Q: The target is large ribosomal subunit protein bL21 from a Planctomycetota bacterium, with this sequence: MNTAVIRDRGKQYRVQEGQVLEIDLMQDAKDGAAVTFDEVLLTSNGEGEVKVGTPKVDGATVSGTVTKAVHKGKKIDVVHFRRRKDSMSKIGHRQRYTHVKITGINAG

The starting minibinder is: EPSFKEVIKEIEKLIDRIARKAGGNAAKAVKNMRENLEKIKEWLADEIDDLAEEKALIVQALREYVKEFAAKLQ

Predicted complex (target, then binder):
Amino acid sequence: MNTAVIRDRGKQYRVQEGQVLEIDLMQDAKDGAAVTFDEVLLTSNGEGEVKVGTPKVDGATVSGTVTKAVHKGKKIDVVHFRRRKDSMSKIGHRQRYTHVKITGINAG
Amino acid sequence: EPSFKEVIKEIEKLIDRIARKAGGNAAKAVKNMRENLEKIKEWLADEIDDLAEEKALIVQALREYVKEFAAKLQ
């Protein structure tokens, strides 16, 4: 089974072929769109073949298809303390993400 | 946060454990892991800090790979 570690917009993800990956919201993403990750830091194939980057593995890419352009995460409460004492408010918030199915890992 | 030297030592110990436990059945994988670790060690010896975040990510990624490989030998 092919795996990789990618970096996208400052975050690292460990991915496997066929996995649905949750990444930070990609503003231009549309369901069904092709996505290519070109910052590949490590690839491996489960047969004991690993490639590491210094920093990127040359020629390596990870391909995916957007399965859900906007996915809302767990609801969290955003708590605000007001200047006047005895006042506190909660605002429900859901962080937005993009879901991408990993369709291929090319070790270069 | 452990230093790069400490993480490298951990990786070396894990690779040595794999070699002892699996013997010749994992010889090709052990050789590959050692070659990649040496590549990283040479890169880390370059003390230019403009890639410190990338160096940390790659060292941790190799550590996790070697740990998972070792766990599968059970």

A: All structures and binding effects here are computed predictions, not measurements.

Q: The first candidate is N36G+I40S+L57F+I58W. Is its predicted binding stronger or weaker?

A: Much weaker, so the starting design stays. In binder helix 2, Asn36 hydrogen-bonds to the backbone of target Val50 and Val52, and Ile40 touches Val52. In helix 3, Leu57 and Ile58 meet target Leu41. The variant has no reliable pose. Trimming one helix while adding bulk to the other may spoil the fit, but no mutation can be singled out.

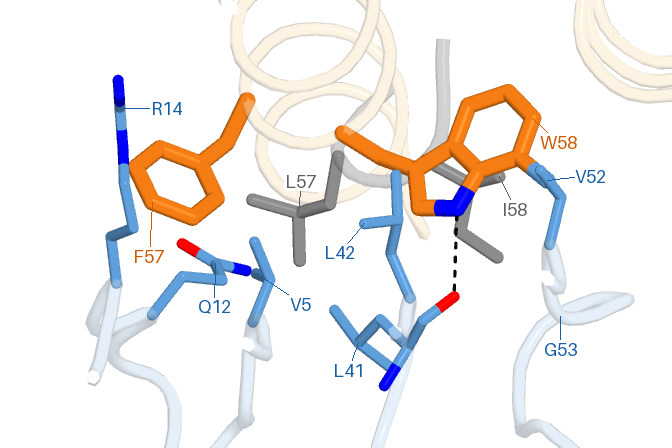
Binder mutations I58W and L57F near target Gln12, Leu41 and Val52, with old side chains gray, new ones orange and target residues blue. These views use one predicted model apiece and draw its polar contacts as dashes; the text goes by what most predictions agree on, which may be fewer bonds.

Q: Does M33F+E53P+L57I+Y65L help or hurt in the model?

A: It helps greatly and becomes the best design so far. In helix 2, Met33 had no steady contact, whereas Phe33 lies against target Gly48 and Val50. In helix 3, Pro53 grazes target Gln12, Ile57 trades Leu41 for Val5 and Arg14 while keeping Gln12, and Leu65 adds Leu42 to the tyrosine's Ser44 and Val50 contacts. Better nonpolar coverage plausibly outweighs the lost salt bridge from binder Glu68 to target Arg14, though the credit belongs to the group.

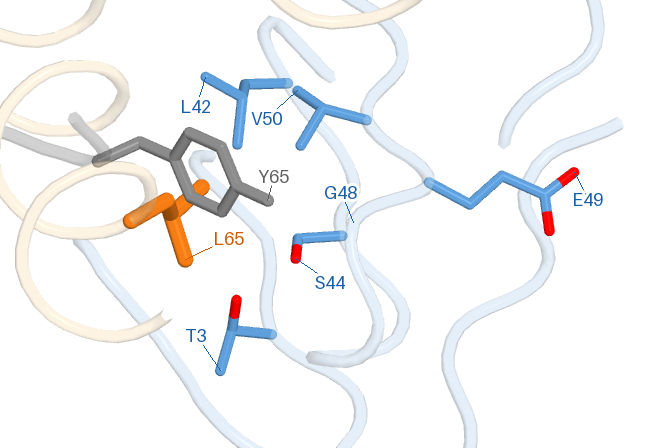
Y65L beside target Leu42, Ser44 and Val50.

Q: Is L51E+L62P+F69D predicted to bind more strongly?

A: No, it appears far weaker, has no dependable pose and is dropped. Binder Leu51, in a loop, brushed target Arg7. In helix 3, Leu62 brushed target Leu42 and Val50, and Phe69 rested against Glu47 and Gly48. A mid-helix proline could distort the binder, and Asp69 could repel Glu47.

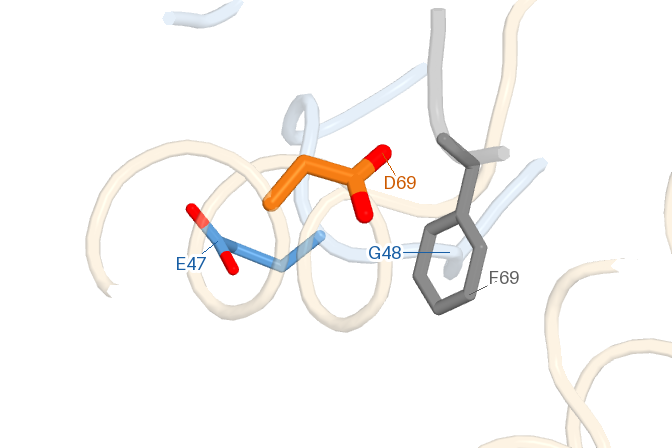
F69D near target Glu47 and Gly48, with the variant laid onto the earlier pose.

Q: For A61T, is modelled binding stronger or weaker?

A: Weaker, so alanine stays. Binder Ala61, in helix 3, only skims target Val5, Arg14 and Leu42. Threonine contacts them more fully and hydrogen-bonds to Arg14, but binder Lys39 loses target Thr54 and its bond to the Val52 backbone. The local gain may be paid for elsewhere.

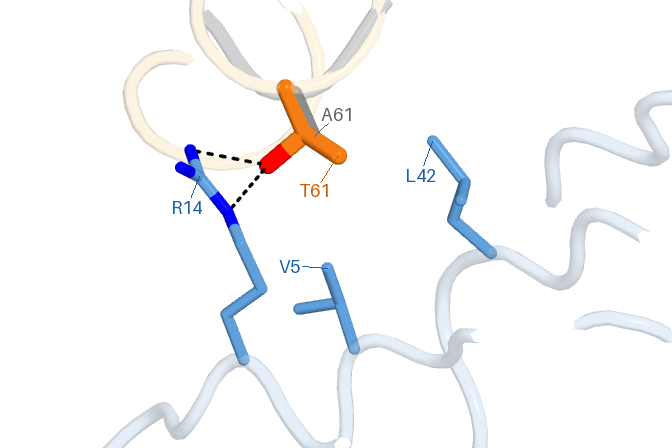
A61T among target Val5, Arg14 and Leu42.

Q: Is P53E+I57L+F69N expected to help or hurt?

A: It hurts badly and is not kept. In helix 3, Glu53 gains a salt bridge to target Arg7, but Leu57 exchanges Val5 and Arg14 for Leu41. Asn69 hardly reaches target Gly48, where phenylalanine covered Glu47 too. The bridge apparently cannot offset the altered packing.

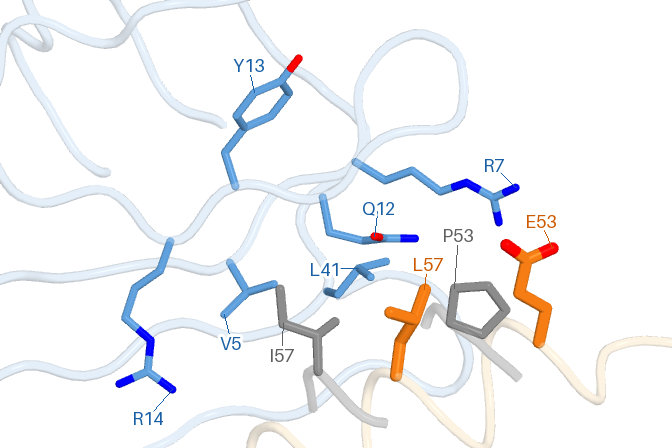
I57L and P53E near target Val5, Arg7, Gln12 and Leu41.

Q: Is I58V predicted to bind more strongly?

A: Yes, and it becomes the best design so far. Either side chain at this helix 3 position touches target Leu41. Binder Ile57 gains target Tyr13 and binder Glu64 gains Arg14, while binder Lys39 and Leu65 lose Thr54 and Val50, respectively. The smaller valine may let the helix settle more comfortably.

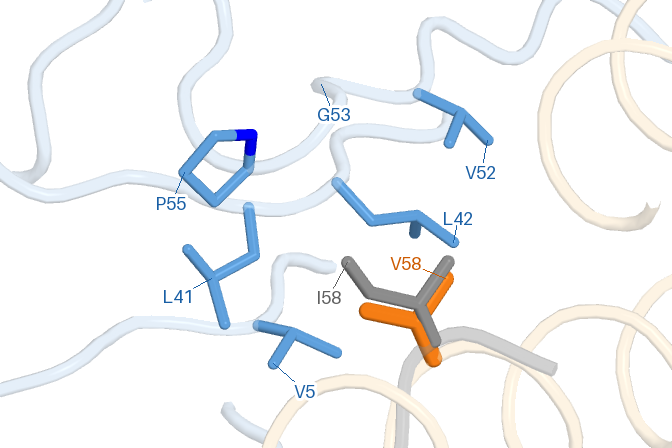
I58V near target Leu41, Val52 and Pro55.

Q: Which word fits the predicted binding of I40L+P53A+K72R, stronger or weaker?

A: Stronger, and all three are carried forward. Their partners are unchanged: Leu40 in helix 2 touches target Val52, while in helix 3 Ala53 grazes Gln12 and Arg72 hydrogen-bonds to the Gly46 backbone. Binder Asn36 shifts its side-chain packing from target Val50 to Lys51, and the recent Tyr13 and Arg14 contacts fade. None of this clearly explains the gain.

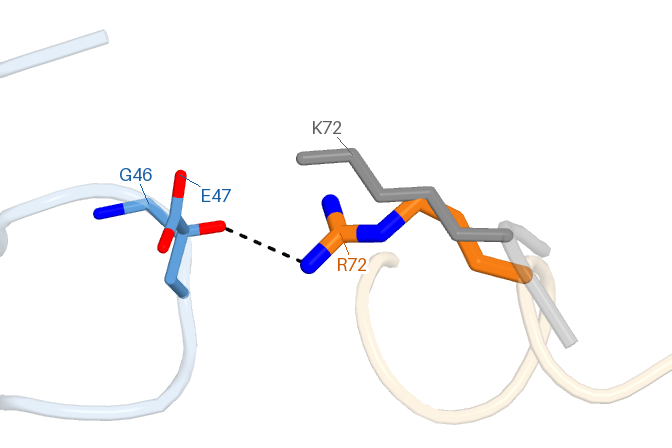
K72R beside target Gly46 and Glu47.

Q: Does N32D+I57V+V58I help or hurt the prediction?

A: It hurts a great deal and is set aside. Binder Asn32, in helix 2, touched target Glu49 and Val50 and bonded to the Val50 backbone. Aspartate loses that bond and only skims Gly48 and Glu49, perhaps repelled by the glutamate. Binder Val57 no longer reaches target Val5, and Ile58 undoes an earlier gain, so each may contribute.

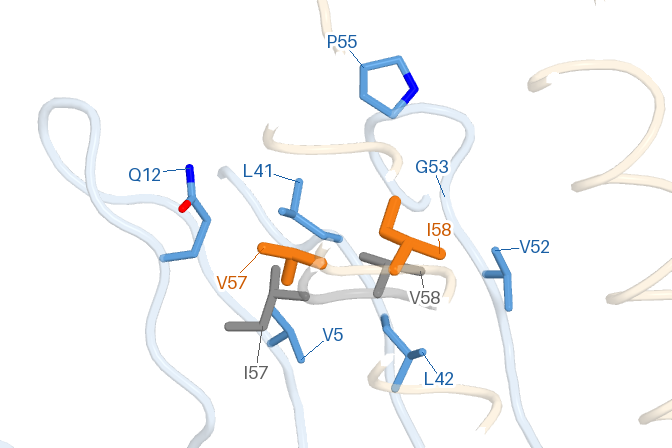
I57V and V58I near target Val5, Gln12 and Leu41.

Q: On the best design so far, is A61T predicted to bind more strongly?

A: No, this time it appears comparable, and alanine remains. Threonine again meets target Val5 and Leu42 and bonds to Arg14, but now binder Leu65 loses Leu42. Its effect seems to depend on the surrounding residues.

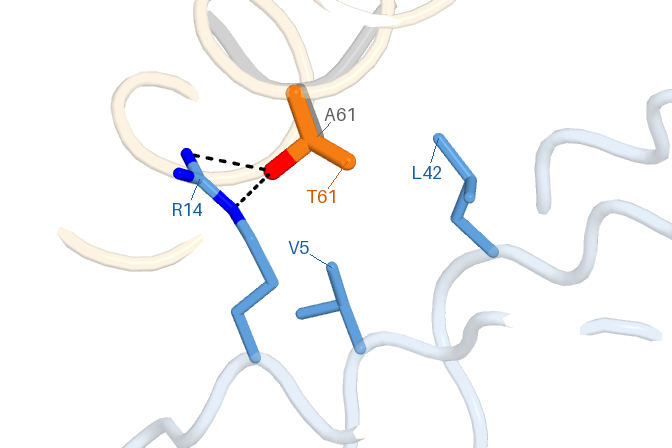
A61T facing target Val5, Arg14 and Leu42.

Q: Does N36D give stronger or weaker computed binding?

A: Far weaker, with no trustworthy pose, so Asn36 stays. This helix 2 residue bonds to the backbone of target Val50 and Val52. Its amide can both donate and accept hydrogen bonds, which suits an exposed strand edge. Aspartate has a similar shape but is charged and cannot donate, which probably explains the loss.

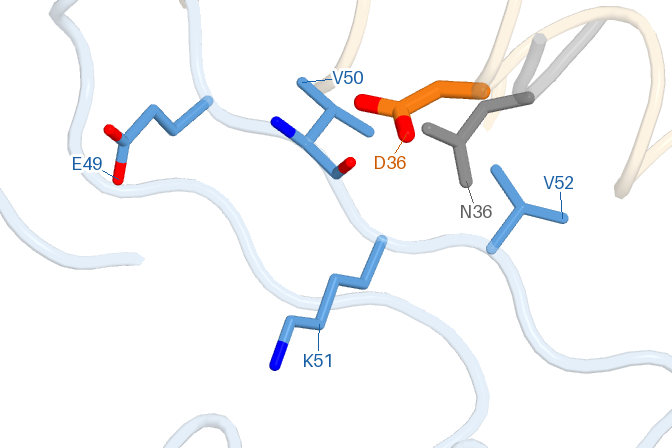
N36D near target Val50, Lys51 and Val52, with the variant laid onto the earlier pose.

Q: Does A53P help or hurt in the model?

A: Neither, and Ala53 is retained. Both residues just brush target Gln12. Binder Ile57 picks up target Tyr13 and binder Ala61 sits closer against Arg14, without evident benefit. Proline is probably tolerated because this is the start of helix 3.

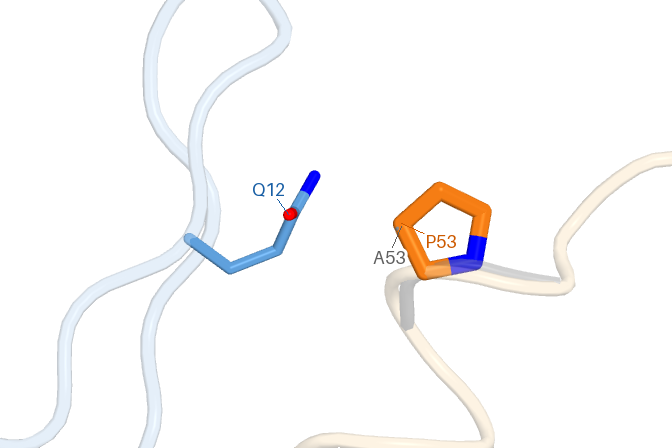
A53P next to target Gln12.

Q: Is E64D predicted to bind more strongly?

A: No, it looks similar and is not adopted. Binder Glu64, in helix 3, makes only slight contact with target Arg14, whereas aspartate forms a salt bridge. An exposed charge pair may gain little over contact with water.

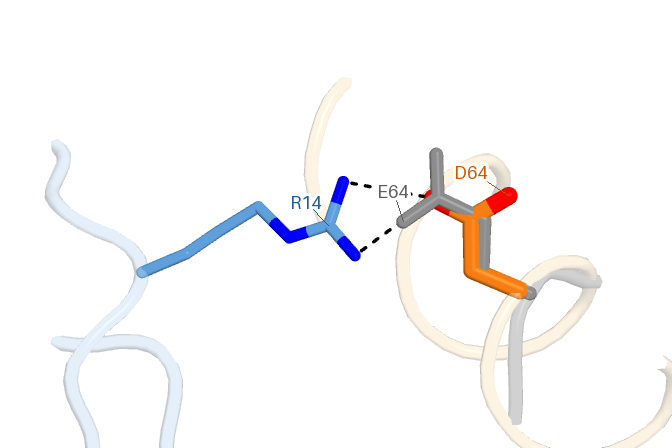
E64D next to target Arg14.

Q: Should V59A bind more strongly or more weakly, by prediction?

A: Neither; it is about equal, and Val59 stays. Neither side chain at this helix 3 position steadily touches the target. Binder Leu40 loses its contact with target Val52, at no apparent cost.

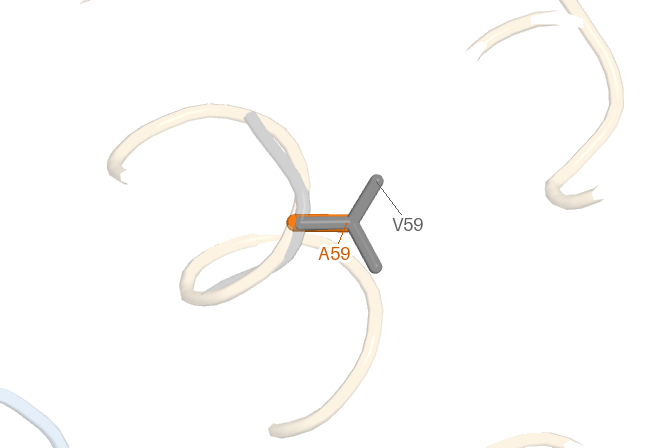
V59A, with no target residue close enough to be drawn.

Q: Is L40K expected to help or hurt?

A: It hurts severely, leaving no reliable pose, so Leu40 stays. Leucine, like isoleucine before it, gives target Val52 a nonpolar neighbour on helix 2. Since that contact just lapsed harmlessly, the likelier problem is placing a charge in a hydrophobic spot.

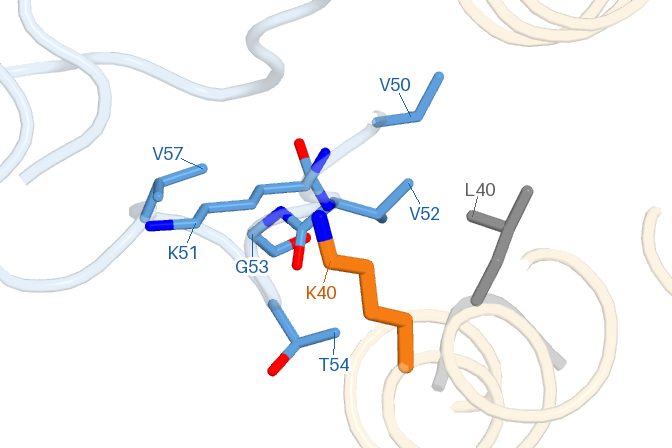
L40K near target Val52 and Thr54, with the variant laid onto the earlier pose.

Q: Is E12G+A61T+E64D predicted to bind more strongly?

A: No, it appears comparable and is not kept. Binder position 12, in helix 1, has no steady target contact either way. Thr61 hydrogen-bonds to target Arg14 and Asp64 forms a salt bridge with it, while binder Leu65 again loses target Leu42. Extra polar bonds to Arg14 seem to bring no net gain.

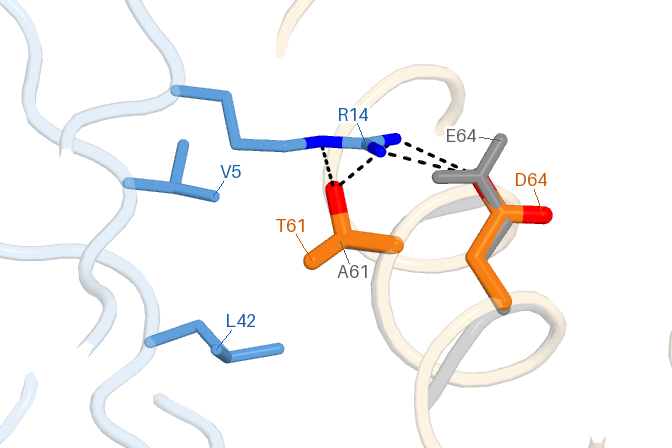
A61T and E64D near target Val5, Arg14 and Leu42.

Q: For R72E, is predicted binding stronger or weaker?

A: Much weaker, so Arg72 stays. Near the end of helix 3, arginine bonds to the backbone of target Gly46, as lysine did. Glutamate makes no steady contact, the pose shifts, and binder Leu51 loses target Pro55. Glutamate cannot donate that bond and may be repelled by the loop's Glu47 and Glu49.

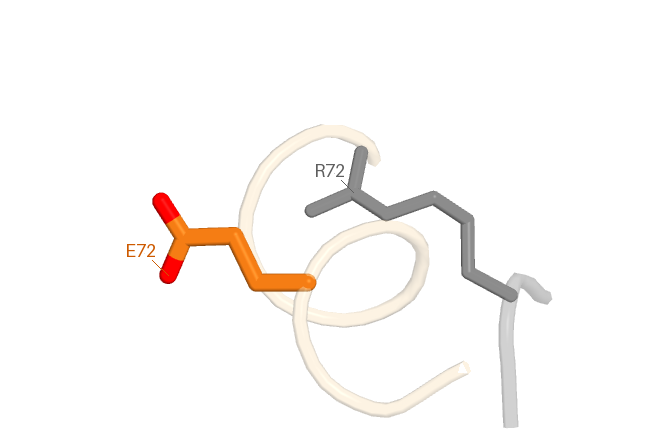
R72E, with the old binder laid onto the new pose and no target residue close enough to be drawn.

Q: Does W43Q+L51A+L62N+F69Y help or hurt in the model?

A: It hurts greatly and is discarded. Binder Trp43, in helix 2, covered target Thr54 and Pro55, whereas glutamine instead bonds to the Gly53 backbone. In the binder loop, Ala51 also loses Pro55. In helix 3, Asn62 puts a polar group near target Leu42, Val50 and Val52, while Tyr69 keeps phenylalanine's contacts. Uncovering Pro55 is a plausible cause, but it is not isolated.

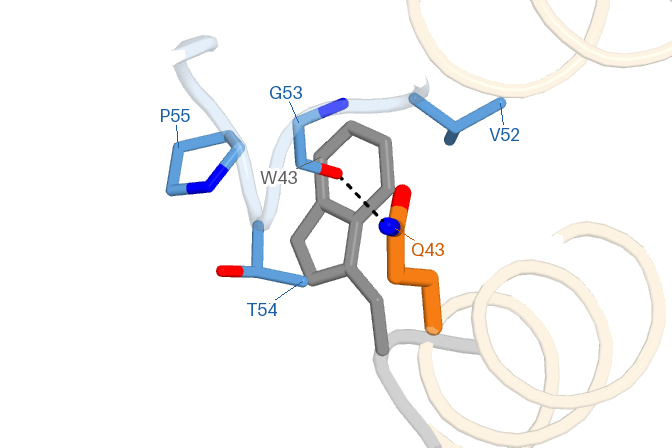
W43Q near target Gly53, Thr54 and Pro55.

Q: Which design is best overall?

A: The one carrying M33F+I40L+E53A+L57I+I58V+Y65L+K72R, predicted to bind far better than the start, with a confidently modelled interface: EPSFKEVIKEIEKLIDRIARKAGGNAAKAVKNFRENLEKLKEWLADEIDDLAAEKAIVVQALRELVKEFAARLQ

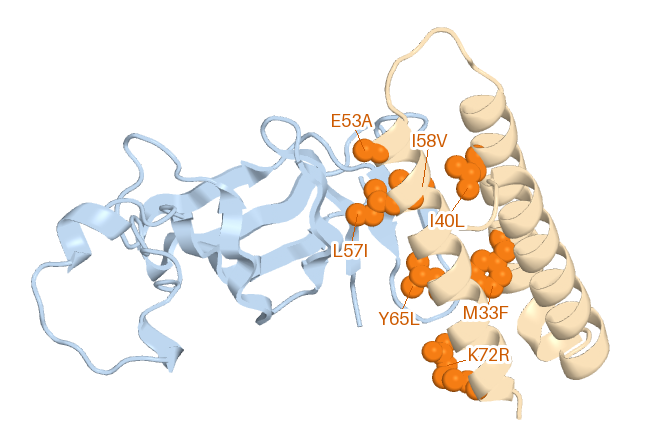
The whole final complex, with the target pale blue, the binder pale orange and side chains that differ from the start as orange spheres.

Q: What does this target want from a binder?

A: The predictions favor amides at binder positions 32 and 36, bonding to the target backbone at Val50 and Val52, with the clearest evidence for Asn36. They also favor a basic hydrogen-bond donor at 72 for target Gly46.

Nonpolar packing carries much of the rest: binder Leu40 by target Val52, and a compact Val58 by Leu41. Judging from grouped mutations, they also favor aromatics at binder 33 and 69 around target Gly48, Trp43 and Leu51 over Pro55, Ile57 by Val5, and Leu65 by Leu42. Binder Glu54 keeps its salt bridge to target Arg7, though it is never varied.

The predictions argue against acids facing the target's Gly46 to Val52 stretch, lysine at binder 40 and, less certainly, proline in the middle of helix 3. Added bonds to target Arg14 bring no predicted gain, so more contacts do not necessarily make a better design.